# Reshaping a minibinder for an eL8 family protein

The target is a protein from Eubacteriales bacteria that contains a ribosomal protein eL8/eL30/eS12/Gadd45 domain. The site is a mostly helical surface where hydrophobic side chains lie among lysines and arginines.

Target sequence, possibly one domain of the full protein: MRPDKVLSMIGIAARAGSIASGEFSTEKAVKGGKACLVILAKDASQNTRKHFSDMCGYRHIPLYEYADKKQLGNCIGKECRASMAVTDQNLAGAIVKKLTETEQLNNGGNR

Starting minibinder, 86 residues long: PSLAAGIERLSPRERIRLLRRAARVLIRADARGRPRRAIREFMAVAGGAKPHLRSLRREVEEIARELRRHGLHDIADLLDLFLEPD

The predicted pose of the binder on its target:
Amino acid sequence: MRPDKVLSMIGIAARAGSIASGEFSTEKAVKGGKACLVILAKDASQNTRKHFSDMCGYRHIPLYEYADKKQLGNCIGKECRASMAVTDQNLAGAIVKKLTETEQLNNGGNR
Amino acid sequence: PSLAAGIERLSPRERIRLLRRAARVLIRADARGRPRRAIREFMAVAGGAKPHLRSLRREVEEIARELRRHGLHDIADLLDLFLEPD
């Protein structure tokens, strides 16, 4: 099985201390201006989706849905996680680049 | 103070030498089971060197090979990603 590069980069961010995970910590990072990217699990609740979509949209923070709660938790050495913030700008940029490439393969790109 | 402090004033070759230093610090820290600060420092240096990585591609590829030799494949793959055009 090929390693997932997005999950691998999230793992690097976690090893560097640049992940805030879980709803409370993710929200704190967004409101505190530390979040460079928010990732939601695709199986996050509709309430969680709306909450972070509104918050990130208002603050112009990139928001992507990727993987599921189990995968997101496991790649940072934790249990299930519905949400996380990447707080390192260089890693956030690299992750967004890979997420955008994946979206282009699946959906033909979003504008 | 981080290794990346003042990196914008360094020449391209000086930035790559700093990146190699950060990689070697990370290799040692990882071998001791305490890579966290060294990963953060490596990322900061890599970010500051990013505009010049492609002009010194051979040197950067050598750093990536050294990282892989010591089992840091994810960090080496990240360097390869930074070598890609925007």

All structures and binding effects described here are computed predictions, not measurements.

At the start, binder helix 2 lies against the target's Arg15, Ala16 and Leu91, while helix 4 covers the target's Met9 and Ile12 and reaches Lys97. Every swap is in the binder, and each mutant is built on, and compared with, the best design so far.

## 1. Positions 35 and 40

Swapping proline 35 to glutamine and arginine 40 to valine brings a large predicted loss. In helix 2, Pro35 grazes target Arg15, and Arg40 hydrogen bonds to the backbone of target Ala16. Valine's side chain cannot make that bond, but the mutant cannot be placed reliably on the target, so the cause is uncertain.

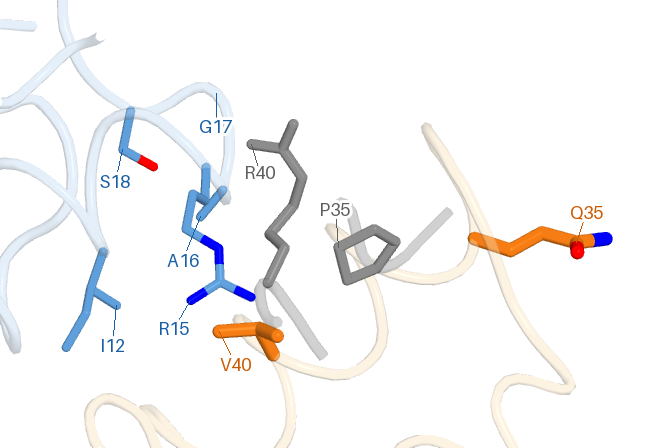
Proline 35 to glutamine and arginine 40 to valine, overlaid on the earlier pose, with old side chains gray, new ones orange and target residues, including Arg15 and Ala16, blue. In every panel, a dashed line is a polar contact in that particular model; the text goes by what most predictions agree on, which may be fewer bonds.

## 2. Position 35

Proline 35 to aspartate leaves predicted binding about the same. A glancing contact with target Arg15 becomes a salt bridge, whose benefit may be offset by the cost of pulling water away from the charges.

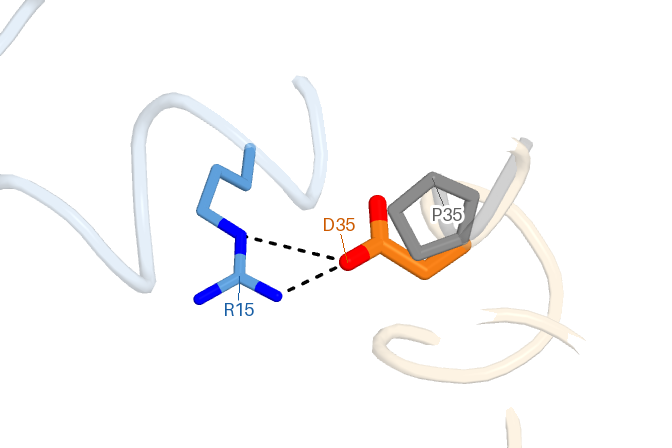
Proline 35 to aspartate beside target Arg15.

## 3. Positions 30 and 39

A large predicted loss follows from aspartate 30 to tryptophan with isoleucine 39 to glutamate. Originally, Asp30 in helix 1 pairs with target Arg15, and Ile39 rests against target Arg15 and Ala16. The mutant has no dependable modelled placement. Removing the salt bridge or putting a charge into a packed spot could each be responsible.

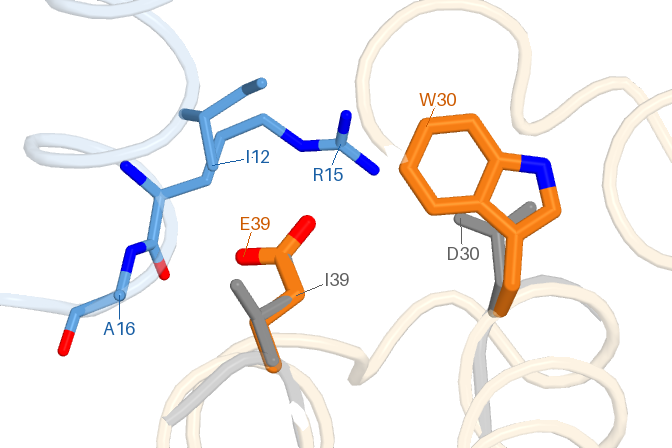
Aspartate 30 to tryptophan and isoleucine 39 to glutamate, overlaid on the earlier pose near target Ile12, Arg15 and Ala16.

## 4. Positions 39 and 81

Isoleucine 39 to tyrosine with leucine 81 to tyrosine gives a predicted loss. Tyr39 keeps the old packing and adds a hydrogen bond to target Arg15. In helix 4, Tyr81 still meets target Met9, Ala94, Lys97 and Lys98. These contacts do not explain the loss.

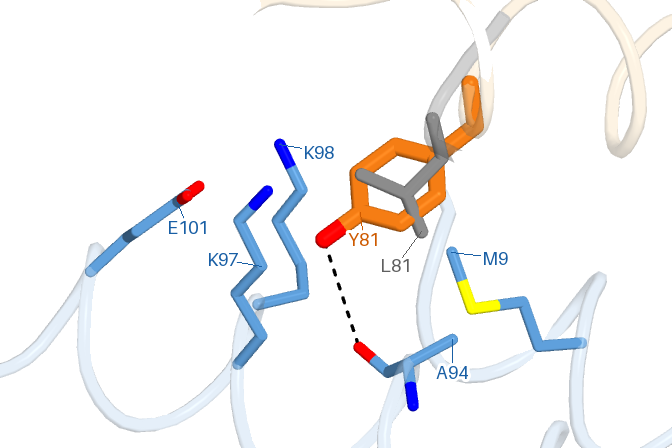
Leucine 81 to tyrosine among target Met9, Ala94, Lys97 and Lys98.

## 5. Position 75

Changing isoleucine 75 to tyrosine makes little predicted difference. This helix 4 position stays against target Ile12 and gains a hydrogen bond to target Arg15. The ring seems to fit, though the extra bond brings no evident benefit.

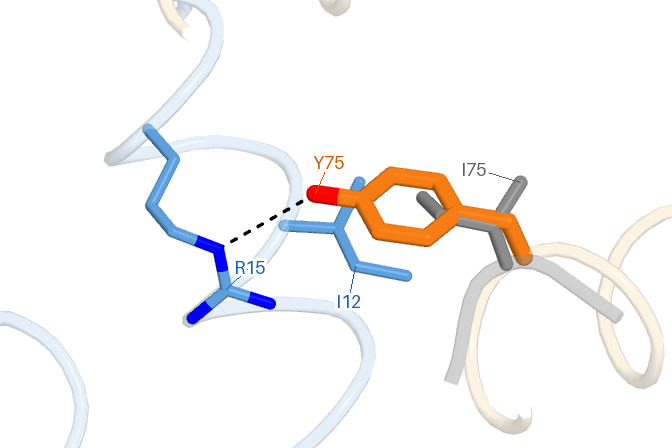
Isoleucine 75 to tyrosine near target Ile12 and Arg15.

## 6. Position 84

Glutamate 84 to arginine is predicted to be roughly neutral. This loop residue gives up both a salt bridge with target Lys97 and an unfavorable approach to target Glu101, and ends up near another like charge, target Arg2. The binder shifts, and added packing elsewhere may balance the account.

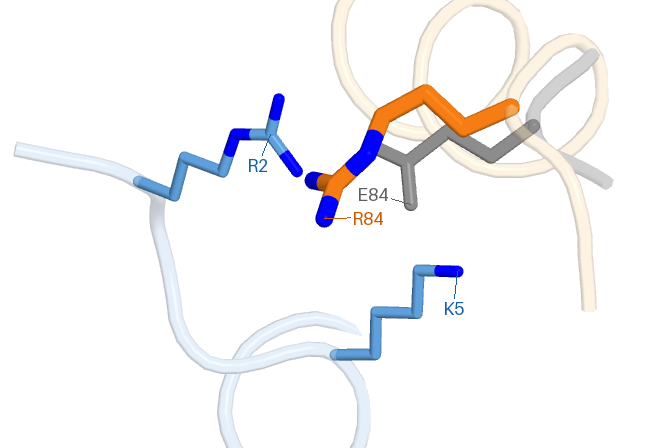
Glutamate 84 to arginine near target Arg2 and Lys5, with the old binder overlaid on the new pose.

## 7. Positions 36 and 81

Together, arginine 36 to tyrosine and leucine 81 to tyrosine produce a large predicted loss. In helix 2, Tyr36 extends its contact from target Ala16 to Arg15 and Gly17, while Tyr81 loses touch with target Ala94 and Lys97. Binder Arg40's bond to target Ala16 and binder Asp74's salt bridge with target Arg15 also disappear, suggesting that the added bulk disturbs the wider fit.

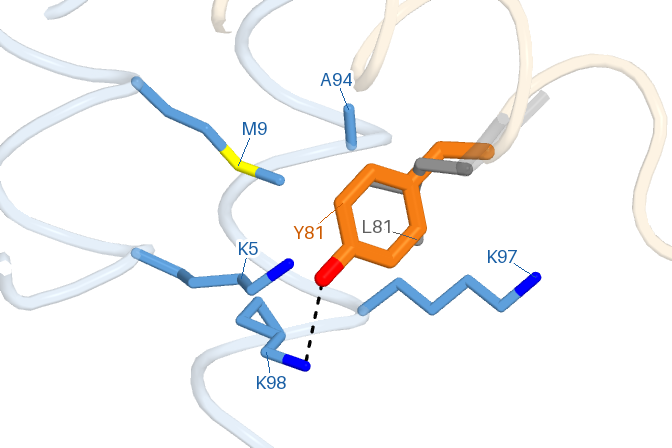
Leucine 81 to tyrosine with target Met9, Ala94, Lys97 and Lys98.

## 8. Position 39

Trimming isoleucine 39 to valine causes a predicted loss. One carbon smaller, valine reaches target Ala16 but no longer Arg15, and binder Lys50 now sits near the like charge of target Lys97. Isoleucine's extra reach probably matters here.

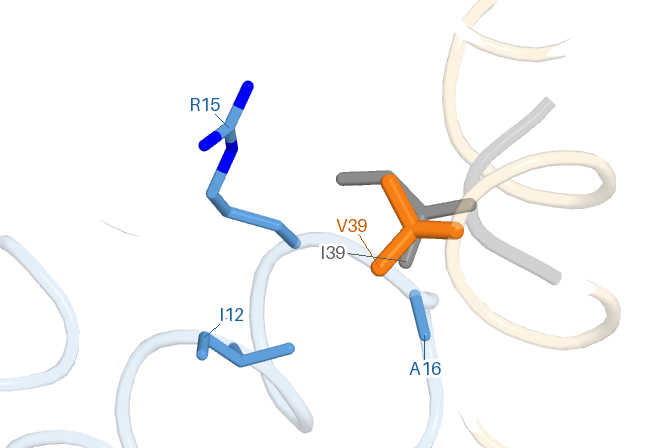
Isoleucine 39 to valine beside target Ile12, Arg15 and Ala16.

## 9. Position 43

With methionine 43 to arginine, the predicted loss is large. Met43 extends from helix 2 onto target Leu91, whereas the mutant finds no convincing bound arrangement. A charged group is probably a poor match for this hydrophobic patch.

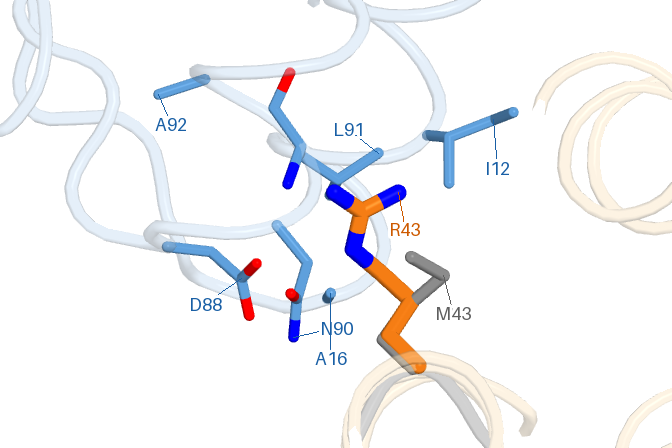
Methionine 43 to arginine, overlaid on the earlier pose near target Ile12, Asn90 and Leu91.

## 10. Positions 8 and 74

Glutamate 8 to alanine plus aspartate 74 to glutamate yields a predicted loss. Binder position 8, in a loop, has no lasting target contact either way. In helix 4, the longer Glu74 keeps target Ile12 and adds Ser8, but drops the salt bridge with Arg15. That may contribute, though neither swap is tested alone.

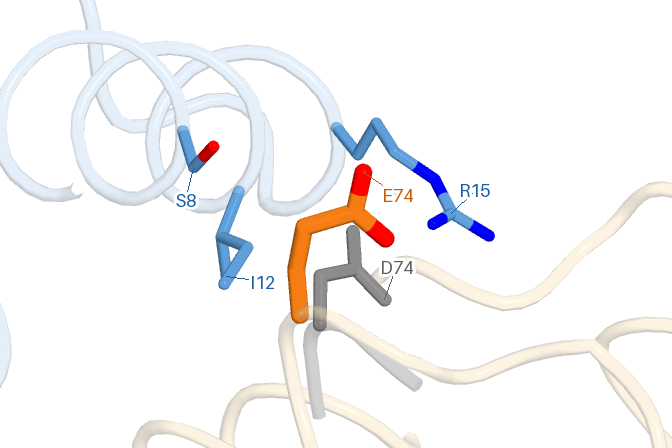
Aspartate 74 to glutamate near target Ser8, Ile12 and Arg15.

## 11. Position 81

Predicted binding holds about steady on changing leucine 81 to alanine. Packing against target Met9, Ala94, Lys97 and Lys98 mostly vanishes, while binder Glu84 gains a backbone hydrogen bond with Lys97. Leucine appears dispensable here despite its many neighbors. The starting sequence remains the best design so far.

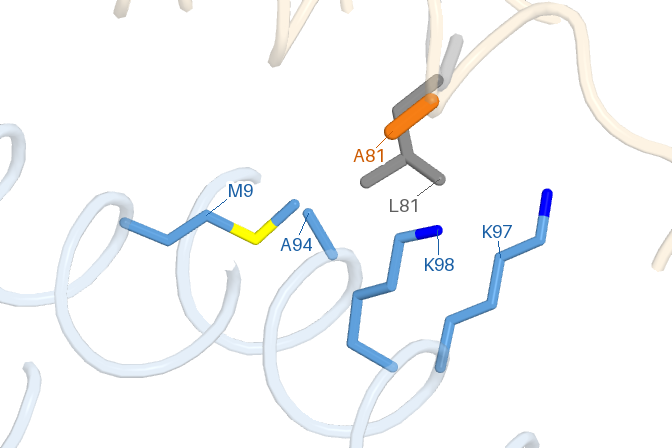
Leucine 81 to alanine with target Met9, Ala94, Lys97 and Lys98.

## 12. Position 78

Leucine 78 to isoleucine delivers a predicted gain and is carried forward. This helix 4 side chain moves its packing from target Met9 and Leu91 to Ile12. Binder Met43 also reaches target Asn90, and binder Leu81 gains a backbone hydrogen bond with target Lys97. Branching closer to the backbone may seat the helix better at the same side chain size.

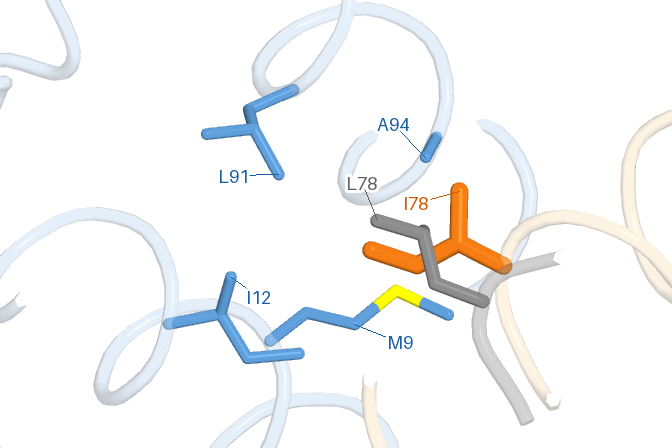
Leucine 78 to isoleucine among target Met9, Ile12 and Leu91.

## 13. Positions 75 and 85

Combining isoleucine 75 to tryptophan with proline 85 to aspartate leads to a predicted loss. Trp75 spreads beyond target Ile12 onto Arg15 and Ala16, while binder loop position 85 still only brushes target Lys97. The binder shifts, and its Arg36, Ile39 and Arg40 lose contacts with target Arg15 or Ala16, perhaps crowded out by the large ring.

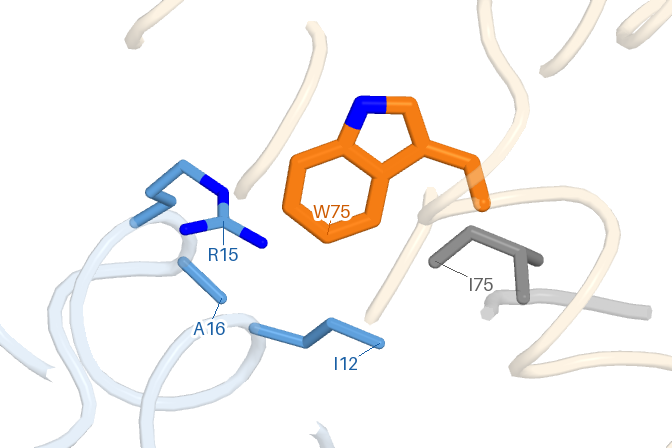
Isoleucine 75 to tryptophan beside target Ile12, Arg15 and Ala16.

## 14. Position 85

On its own, proline 85 to aspartate also registers a predicted loss. A faint contact with target Lys97 becomes packing and a salt bridge, but binder Leu81 loses its backbone bond to that lysine. Proline's rigidity may serve this loop better than an added charge pair.

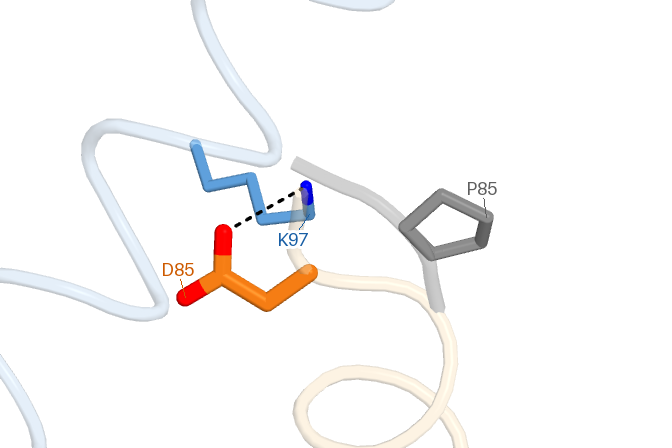
Proline 85 to aspartate next to target Lys97.

## 15. Positions 50 and 74

Lysine 50 to glutamate with aspartate 74 to glutamine gives a predicted gain, and both swaps are kept. Lys50 in helix 2 has no steady partner, whereas Glu50 forms salt bridges with target Lys97 and Lys98. Position 74 stays on target Ile12, trading the hydrogen bond it now has with Ser8 for one with Arg15. The binder shifts, pairing its Arg40 with target Asp88 but separating its Asp77 from target Lys5. Matching the lysines with an acid plausibly helps, though the credit cannot be divided.

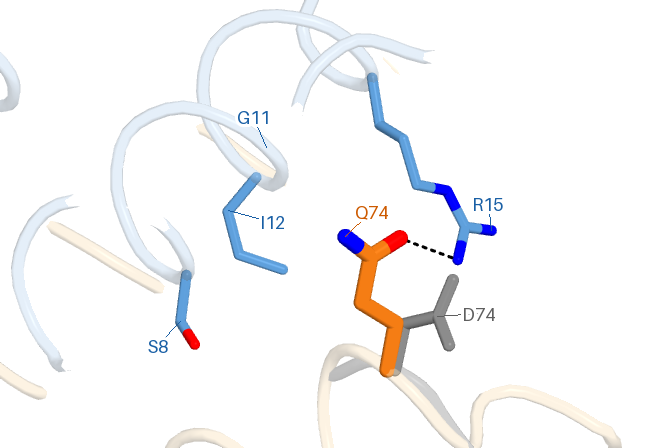
Aspartate 74 to glutamine near target Ser8, Ile12 and Arg15, with the old binder overlaid on the new pose.

## 16. Positions 46 and 47

A predicted gain comes from alanine 46 to phenylalanine and glycine 47 to arginine, and both join the best design so far. Neither original helix 2 residue holds a target contact, and nor does Phe46. Arg47 hydrogen bonds to target Asn90 and lies along Gly93 and Ala94. Farther off, binder Phe82 and Glu84 engage target Lys5, and salt bridges rearrange. The new contacts may help, as may a steadier helix without glycine, but neither swap is isolated.

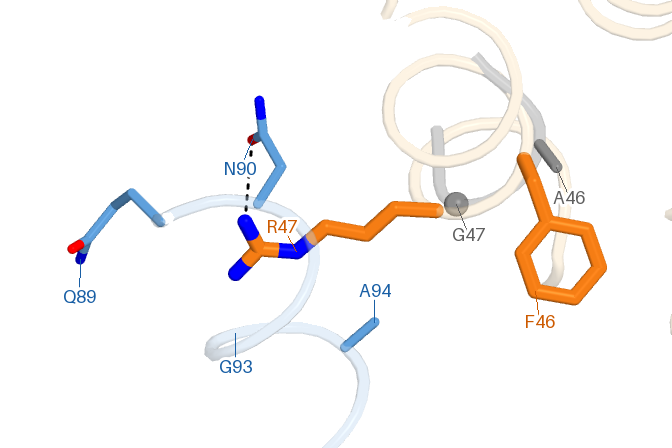
Alanine 46 to phenylalanine and glycine 47 to arginine with target Asn90, Gly93 and Ala94.

## 17. Position 86

Aspartate 86 to asparagine scarcely alters predicted binding and is not kept. The binder's last residue loses salt bridges with target Lys5 and Lys98 and settles against Leu105. Relief from the like charge of target Glu101 may compensate.

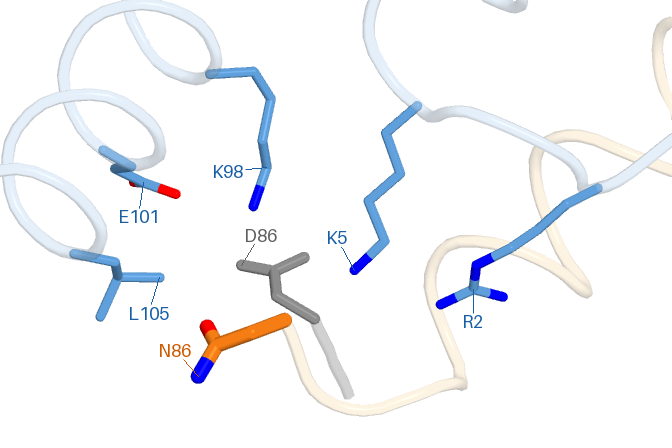
Aspartate 86 to asparagine near target Lys5, Lys98, Glu101 and Leu105.

## 18. Positions 47 and 82

Swapping arginine 47 to methionine and phenylalanine 82 to valine results in a predicted loss. Met47 retains target Ala94 but loses Gly93 and the hydrogen bond to Asn90. In helix 4, Val82 gives up the ring's packing against target Lys5, Met9 and Lys98. Either reduction in contact could account for the result.

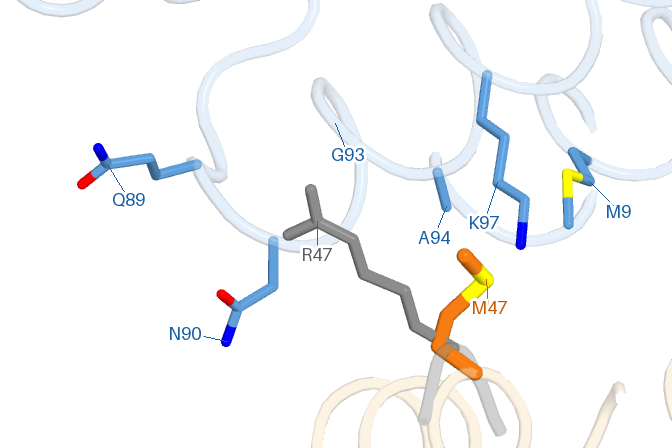
Arginine 47 to methionine beside target Asn90, Gly93 and Ala94.

## 19. Positions 40 and 44

For arginine 40 to methionine with alanine 44 to glutamine, the outcome is a predicted loss. Both helix 2 positions keep their packing, against target Asp88 and Asn90 respectively, but Met40 cannot supply the hydrogen bond to target Ala16. As in the first mutant, that missing bond is a plausible but unproven cause.

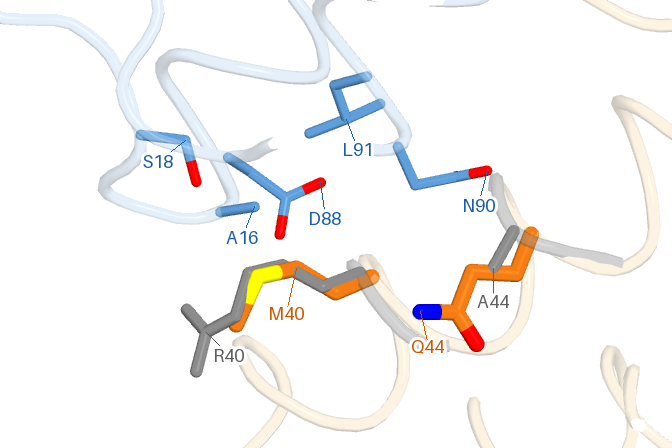
Arginine 40 to methionine and alanine 44 to glutamine near target Ala16, Asp88 and Asn90.

## What this target wants from a binder

The best design overall is mutant 16, with a large predicted gain over the start and a confidently modelled interface. It carries alanine 46 to phenylalanine, glycine 47 to arginine, lysine 50 to glutamate, aspartate 74 to glutamine and leucine 78 to isoleucine.

Final sequence: PSLAAGIERLSPRERIRLLRRAARVLIRADARGRPRRAIREFMAVFRGAEPHLRSLRREVEEIARELRRHGLHQIADILDLFLEPD

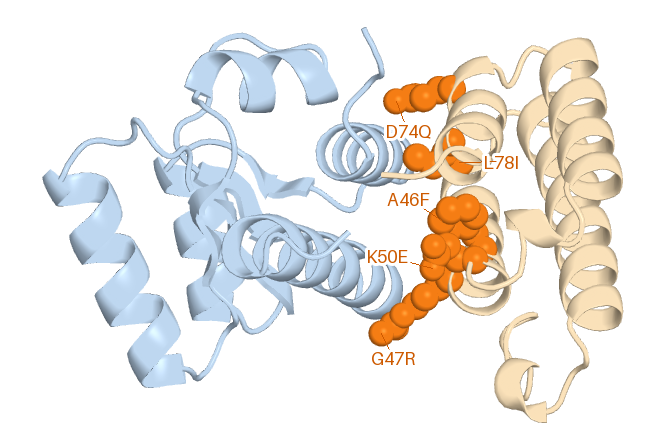
The final complex, with the target pale blue, the binder pale orange and side chains that differ from the start as orange spheres.

The predictions favor a center of medium-sized hydrophobic side chains: binder Ile39 against target Arg15 and Ala16, Met43 against target Ile12 and Leu91, and Ile75 and Ile78 around target Ile12. Shape matters, since isoleucine outperforms valine at 39 and leucine at 78.

Around that center, the favored design uses long polar side chains: Arg40 for the backbone of target Ala16, Arg47 for target Asn90, Glu50 for target Lys97 and Gln74 beside target Ile12. Its aromatic Phe82 covers target Lys5, Met9 and Lys98. The evidence for these positions comes from paired swaps, so their individual worth is less certain.

The predictions argue against arginine at binder position 43 and aspartate at 85. More tentatively, they discourage glutamate at 39 or 74, tryptophan at 30 or 75, and tyrosine at 36, 39 or 81. An extra salt bridge or hydrogen bond does not by itself ensure a predicted gain, so each is best judged alongside what happens to the rest of the interface.